The target is a bacterial JAB domain-containing protein.

Target sequence: MRVYLSENAFIDLLLSSAEVYKRECLGFLLGYKLEDRFIIEHAFSFQTAYRKHKGVVSFDRSHKKIDPILERLDRIQIIGDFHSHTQFGTMKGLPFPSPEDIEGMAADHIYLIVAINNNKKTMSWAENRDSTVSGSVGDFFFKISAYFLNGSSSVRKAKIHCPFPPGF

Starting binder sequence: MTQEEAEAFLARIEISIKEIRKRAKKENDLELQKKILELHLQIARRYLKKKGFEKELDELLEKQGFKFDENGKLIFTKPFN

Structure prediction before any mutation:
């Protein structure tokens, strides 16, 4: 399984996660599911969309609710969700789904994790051999990973391609 | 990126600055909020530079009391809080 992460979606993931760094950022992914890949065109955090309330709005991963703007975008769909794992004290934000994350996964959806940690070294942006995208902005290191359920309902890592990070 | 798209992106950044300032007044960890703001603006700057709109961001930041130094660190030209 491959994930094609658009430039806009990449920037949305970084900005949304950075804005609430100390807290978990949660949102949904818009794009297309093909037989062998996901194409992620946009990422929208719930804090950005529903910022009128304190805290994070819960999201139903069944995706049965359709935003009116999505009804006008005839071909684009909610294809999954994302959230961030941030460093808390000495505990690193890990690029892996928790047991609770796995329980909420649905078939035919893609799930992104944005891990953010303070890092003394500046690292170039890259598509990695471990199927992630990672790099530094300022004093922070970002690692983006993607997960899906295979035909046996086992959690698998998808390979991320992003044409933006190599030049970022 | 069109001029209209850049203006929409800059408006989003301005809203985020406002929300971070509001959070900084409510929470007692001012240094964390400054780091969050710096990170957020470093991402935005890198993106808008690639798109050819870095000057427009710099103008927005100047009005808000911020600028970047030669090392990419955020400098406060007005009191943040």
């Amino acid at each position: 399984m491959r994930v094609y992460l658009s430039e806009n979606a990449f920037i949305d993931l970084l900005l949304s996660s950075a804005e609430v760094y100390k807290r978990e950022c949660l949102g949904f992914l818009l794009g297309y599911k093909l037989e062998d890949r996901f194409i992620i065109e946009h990422a929208f955090s719930f804090q950005t969309a529903y910022r009128k309330h304190k805290g994070v709005v819960s999201f139903d991963r069944s995706h049965k609710k359709i935003d009116p703007i999505l009804e006008r975008l005839d071909r684009i769909q909610i294809i999954g969700d994302f959230h961030s794992h941030t460093q808390f004290g000495t505990m690193k934000g890990l690029p892996f789904p928790s047991p609770e994350d796995i329980e909420g996964m649905a078939a035919d959806h893609i799930y992104l994790i944005v891990a953010i940690n303070n890092n003394k070294k500046t690292m170039s942006w890259a598509e990695n051999r471990d199927s992630t995208v990672s790099g530094s902005v300022g004093d922070f290191f970002f690692k983006i990973s993607a997960y899906f359920l295979n035909g046996s309902s086992s959690v698998r890592k998808a390979k991320i391609h992003c044409p933006f990070p190599p030049g970022f | 990126m069109t001029q209209e798209e850049a203006e929409a992106f800059l408006a989003r950044i301005e809203i985020s600055i406002k929300e971070i300032r509001k959070r900084a007044k409510k929470e007692n960890d001012l240094e964390l909020q400054k780091k969050i703001l710096e990170l957020h603006l470093q991402i935005a700057r890198r993106y808008l530079k690639k798109k050819g709109f870095e000057k427009e961001l710099d103008e927005l930041l100047e009005k808000q009391g911020f600028k970047f130094d030669e090392n990419g660190k955020l400098i406060f030209t007005k009191p943040f809080n």

All the structures and binding changes described here come from computation, and none from measurement.

## Mutant 1: F9Y

With F9Y, the binder is predicted to hold the target more loosely. Phe9, on the binder's first helix, rests against the target's Ile11 and Leu15, while tyrosine keeps only Leu15. The added hydroxyl may sit poorly on this greasy patch, and new hydrogen bonds elsewhere do not compensate.

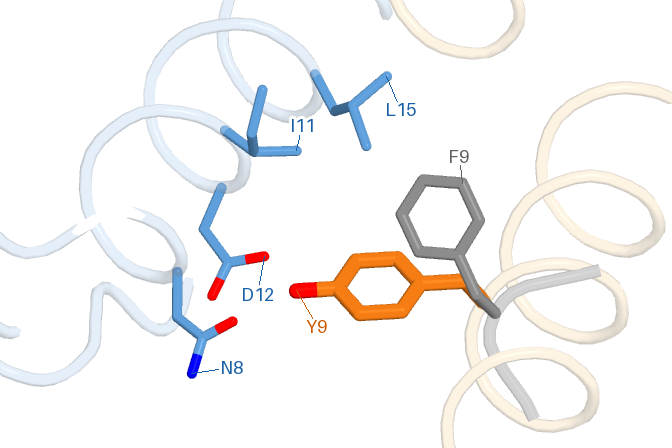
F9Y near the target's Ile11 and Leu15, with the old side chain gray, the new one orange and target residues blue. Each close-up shows one of several predicted models, with close polar atoms joined by dashes; the text counts only contacts that most of the models share.

## Mutant 2: L39I

The L39I mutant is a far weaker binder in the prediction. Leu39, on the binder's second helix, nestles among the target's Ala18, Val137, Phe140 and Phe142, but isoleucine reaches only Phe140. The two side chains are equally large, so shape is the likely problem: isoleucine branches closer to the backbone and seems unable to fill the pocket.

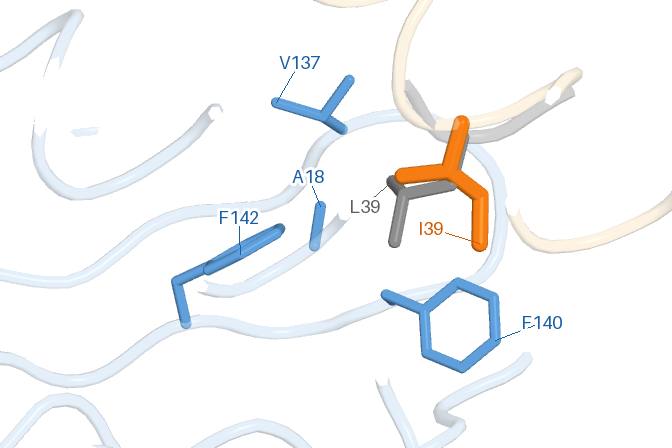
L39I with the target's Ala18, Val137, Phe140 and Phe142.

## Mutant 3: L39Y

For L39Y, predicted binding worsens sharply. The model cannot place this binder on the target with confidence, so there are no new contacts to interpret. A bulky ring with a polar tip is probably too much for the hydrophobic pocket that leucine occupies.

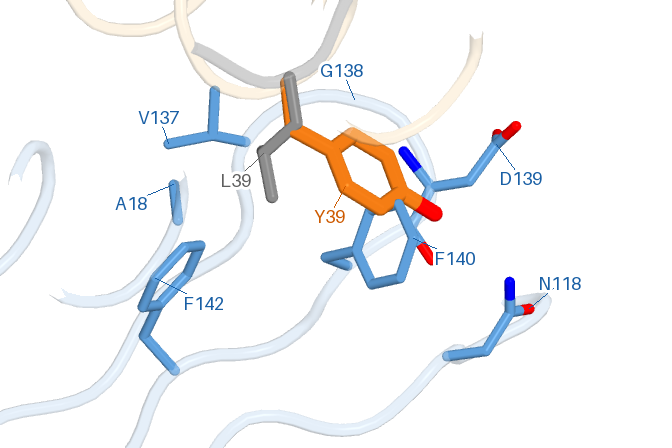
L39Y, overlaid on the earlier pose, near the target's Ala18, Val137, Phe140 and Phe142.

## Mutant 4: R12M

In a word, the prediction for R12M is worse. Arg12, on the binder's first helix, forms a salt bridge with the target's Asp12 and leans on its Leu15. Methionine is long but uncharged, and it makes no lasting contact with the target, which suggests that length alone is not enough.

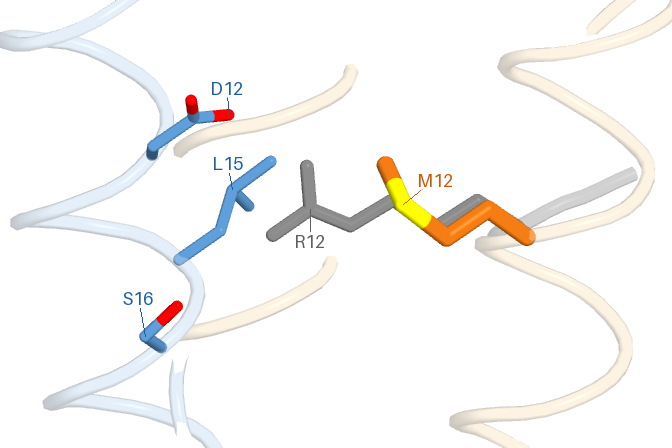
R12M beside the target's Asp12 and Leu15.

## Mutant 5: R12G

The R12G mutant shows reduced binding in the model. Removing the side chain gives up both the salt bridge to the target's Asp12 and the contact with its Leu15. Glycine can also destabilize a helix, but the lost charge is the explanation it shares with methionine.

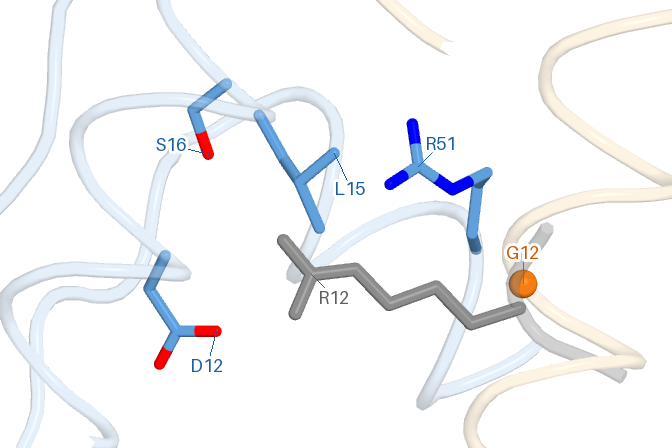
R12G with the target's Asp12, Leu15 and Ser16.

## Mutant 6: I43K

Predicted binding strength for I43K is far below that of the best design so far. Ile43, one helical turn from the binder's Leu39, sits against the target's Leu14, Leu15 and Val137. With lysine, no reliable bound arrangement emerges, plausibly because burying a charge among these nonpolar side chains is so costly.

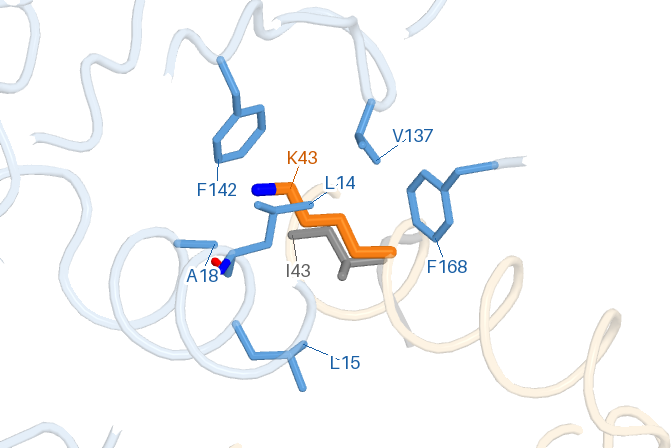
I43K, overlaid on the earlier pose, near the target's Leu14, Leu15 and Val137.

## Mutant 7: E19N

With E19N, the binder is expected to hold the target about as well as before. The binder's Glu19, on the first helix, only grazes the target's Arg51 and the target's own Glu19. Asparagine drops the negative charge and hydrogen-bonds to that glutamate, but an exposed bond competes with water and may be worth little. The starting design stays in place.

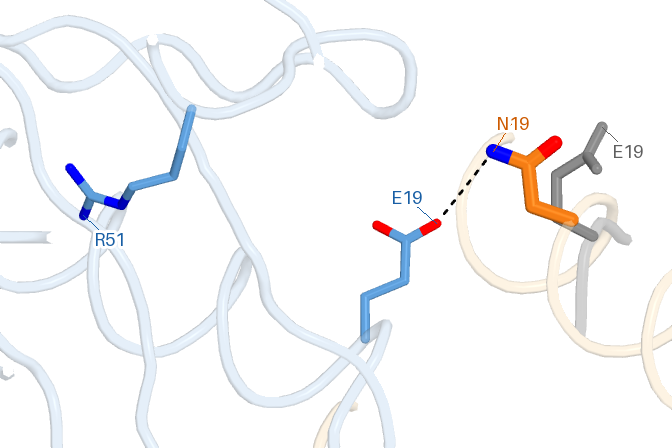
E19N near the target's Glu19 and Arg51.

## Mutant 8: R12K

The R12K mutant is a stronger predicted binder and becomes the best design so far. Lysine keeps the salt bridge to the target's Asp12 while giving up arginine's contact with Leu15. Alongside methionine and glycine, this points to positive charge as the important feature, although the contacts do not explain why lysine beats arginine.

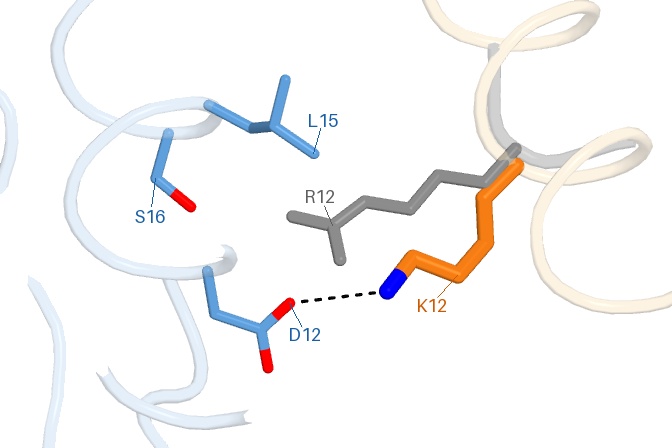
R12K beside the target's Asp12 and Leu15.

## Mutant 9: H40Y

When H40Y is added, computed binding improves, and the substitution is carried forward with Lys12. On the binder's second helix, histidine and tyrosine both lie against the target's Leu15 and Glu19. The larger ring may cover that surface more fully, which would outweigh the loss of contact between the binder's Ile15 and the target's Arg51.

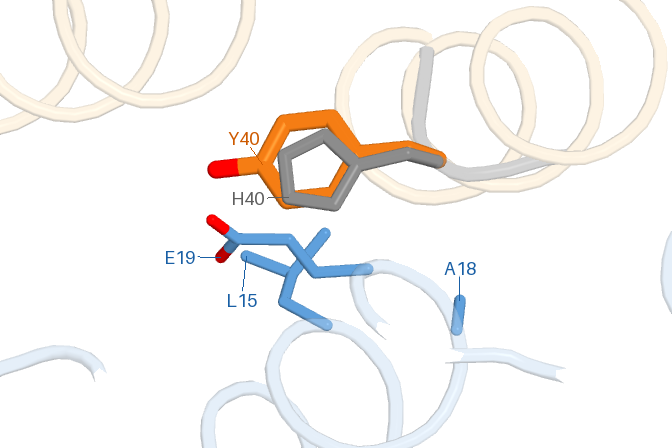
H40Y with the target's Leu15, Ala18 and Glu19.

## Mutant 10: Y40A

The predicted verdict on Y40A is worse. Tyrosine lies across the target's Leu15 and Glu19, whereas alanine only brushes them and the neighboring Ala18. The binder's Ile20 also loses touch with the target's Glu19. Position 40 appears to need a side chain long enough to reach across the gap.

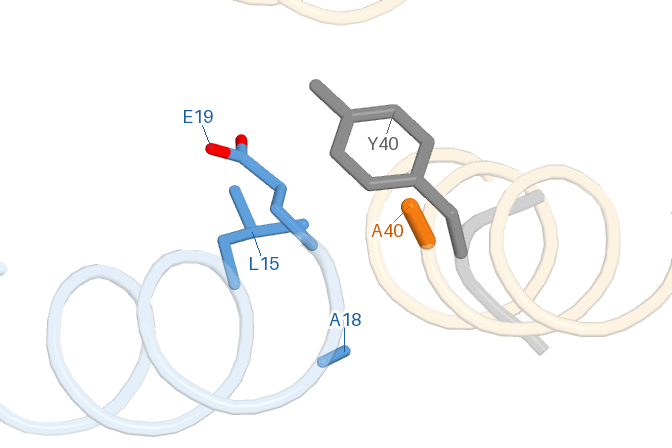
Y40A facing the target's Leu15, Ala18 and Glu19.

## Mutant 11: E19K

The E19K mutant shows essentially unchanged binding in the model. In the best design so far, the binder's Glu19 rests against the target's Arg51, while lysine makes only glancing contact with the target's Glu19. Reversing the charge has so little effect that electrostatics here probably counts for little.

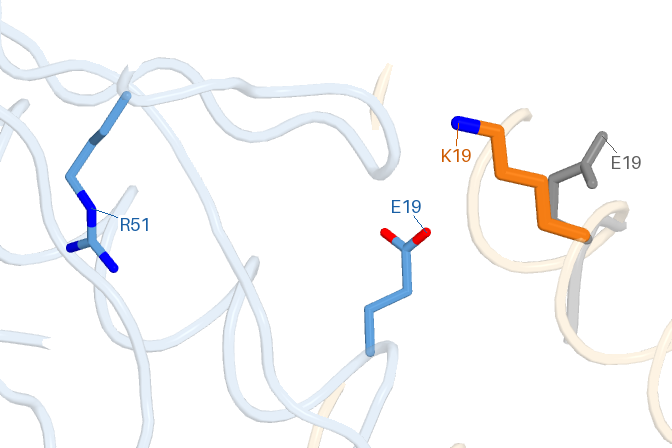
E19K near the target's Glu19 and Arg51.

## Mutant 12: Y40K

Predicted binding strength for Y40K is level with the best design so far. Like tyrosine, lysine contacts the target's Leu15, and it adds a hydrogen bond to that residue's backbone and a salt bridge to the target's Glu19. In exchange, the binder's Ser16 and Arg23 lose their hydrogen bonds to that glutamate, though Arg23 now pairs with its charge. Reach seems to matter more than having a ring. Tyr40 stays.

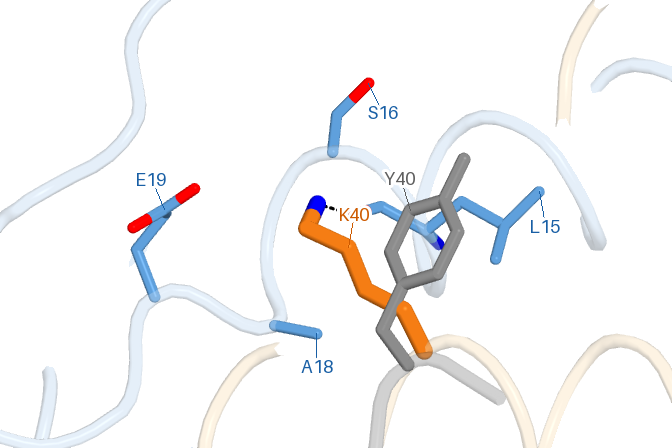
Y40K with the target's Leu15 and Glu19.

## Mutant 13: E19Y

With E19Y, the binder is predicted to grip the target less tightly. Tyrosine trades glutamate's contact with the target's Arg51 for one with the target's Glu19. Farther away, the binder's Arg46 and Tyr47 lose contacts with the target's Gly167 and Pro165, respectively. Since asparagine and lysine are tolerated, the bulky ring may be nudging the binder out of position.

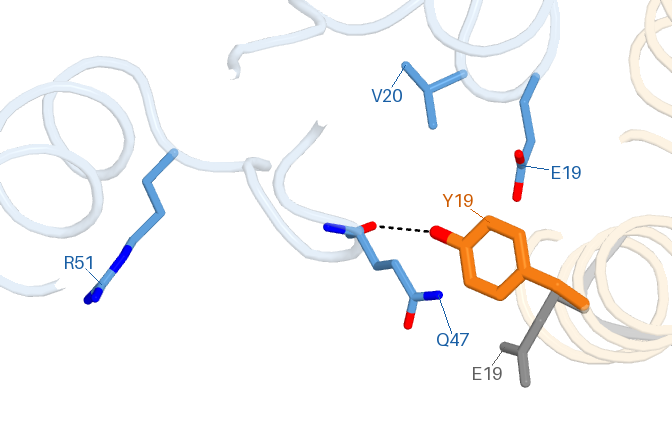
E19Y among the target's Glu19, Val20, Gln47 and Arg51.

## Mutant 14: E27R

The E27R mutant is about equal to the best design so far in predicted binding, and is not kept. Glu27, in the loop between the binder's helices, forms a salt bridge with the target's Arg23. The substitution brings two positive charges together instead, yet flexible, water-exposed side chains can probably accommodate this at little cost.

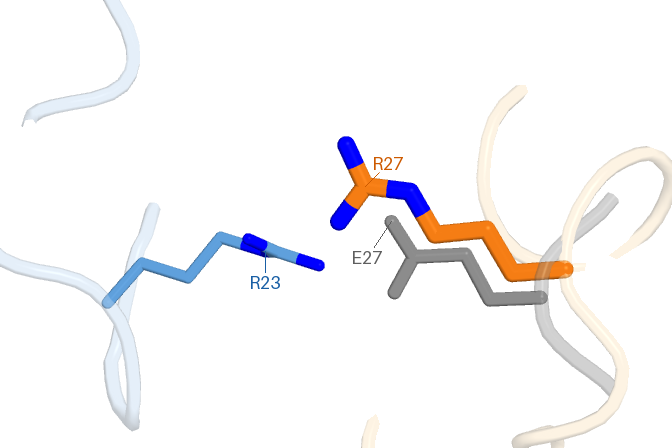
E27R beside the target's Arg23.

## Mutant 15: Q33E

With Q33E, predicted binding improves, and Glu33 joins Lys12 and Tyr40 in the best design so far. Gln33, early in the binder's second helix, has no persistent target contact. Glutamate is nearly the same shape but charged, and it forms a salt bridge with the target's Lys22. The binder's Glu27 now pairs with that lysine too. This acidic cluster likely explains the gain, even though the binder's positively charged Arg23 also ends up close to Lys22.

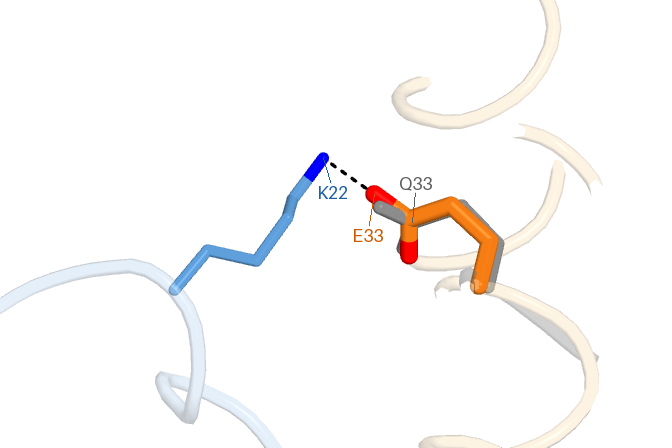
Q33E beside the target's Lys22.

## Mutant 16: R46K

The prediction for R46K comes down to one word: neutral. Arg46, on the binder's second helix, hydrogen-bonds to the backbone of the target's Ser136 and Gly167 and lies against Gly167 and Phe168. Lysine instead bonds to the Phe168 backbone and touches Val137 and Phe168, while the binder's Tyr47 and Lys50 lose contacts with the target's tail. Either long, positive side chain seems able to find backbone partners here, and Arg46 is retained.

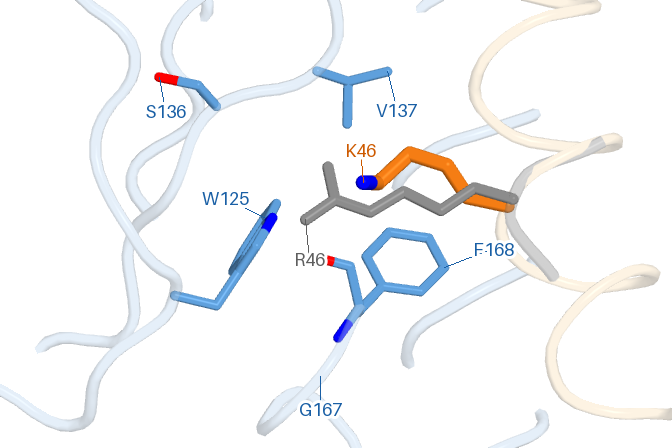
R46K with the target's Ser136, Val137, Gly167 and Phe168.

## Mutant 17: E19Q

The E19Q mutant shows no real change in modelled binding. Glutamine lies against the target's Arg51 just as the binder's glutamate does, so this contact evidently does not need a negative charge. Glu19 remains in the binder.

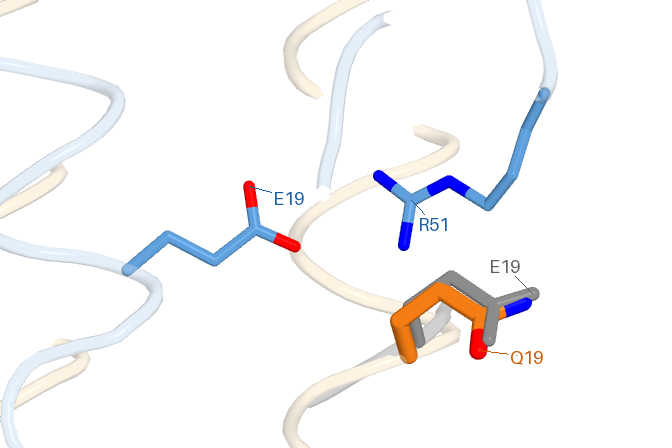
E19Q near the target's Glu19 and Arg51.

## Mutant 18: E19N

Binding strength for E19N, now tested alongside Lys12, Glu33 and Tyr40, is predicted to match the best design so far. This time asparagine takes over glutamate's contact with the target's Arg51, rather than bonding to the target's Glu19. Its partner differs between the two backgrounds but the outcome does not, as expected of a peripheral position. The substitution is not kept.

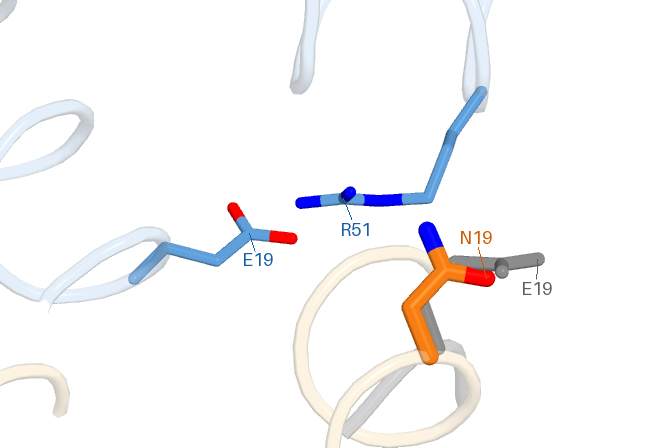
E19N in the updated binder, near the target's Glu19 and Arg51.

## What the target wants

The best design overall carries R12K, Q33E and H40Y. It is predicted to bind far better than the starting design, and its interface is modelled with confidence.

Final binder sequence: MTQEEAEAFLAKIEISIKEIRKRAKKENDLELEKKILELYLQIARRYLKKKGFEKELDELLEKQGFKFDENGKLIFTKPFN

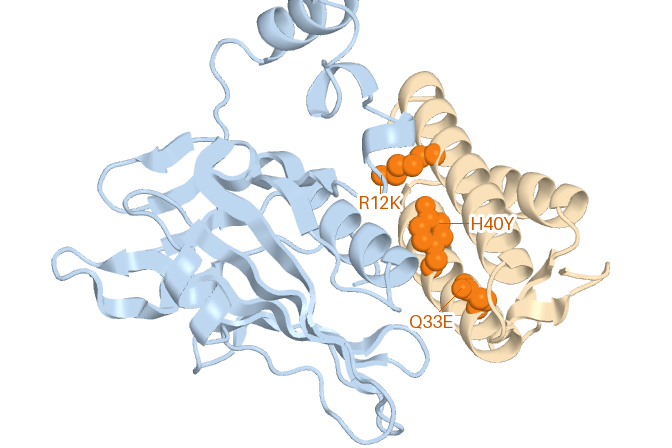
The final complex, with the target pale blue, the binder pale orange and the side chains that differ from the start shown as orange spheres.

Above all, the predictions favor a well-fitted hydrophobic core. The binder's Leu39 and Ile43 cover the target surface formed by Leu14, Leu15, Ala18, Val137, Phe140 and Phe142, while the binder's Phe9 sits on the target's Ile11 and Leu15. At binder position 40, they favor a long side chain, tyrosine or lysine, that reaches the target's Leu15 and Glu19.

Around that core, they favor selected charge pairs: a positive residue at binder position 12, preferably lysine, for the target's Asp12, and glutamate at binder position 33 for the target's Lys22. Binder position 46 accepts arginine or lysine, and positions 19 and 27 tolerate even charge reversal.

The changes to avoid, by these predictions, are altered branching or extra bulk at binder position 39, a buried charge at 43, an added hydroxyl at 9, loss of the positive charge at 12, a very small side chain at 40 and a large ring at 19.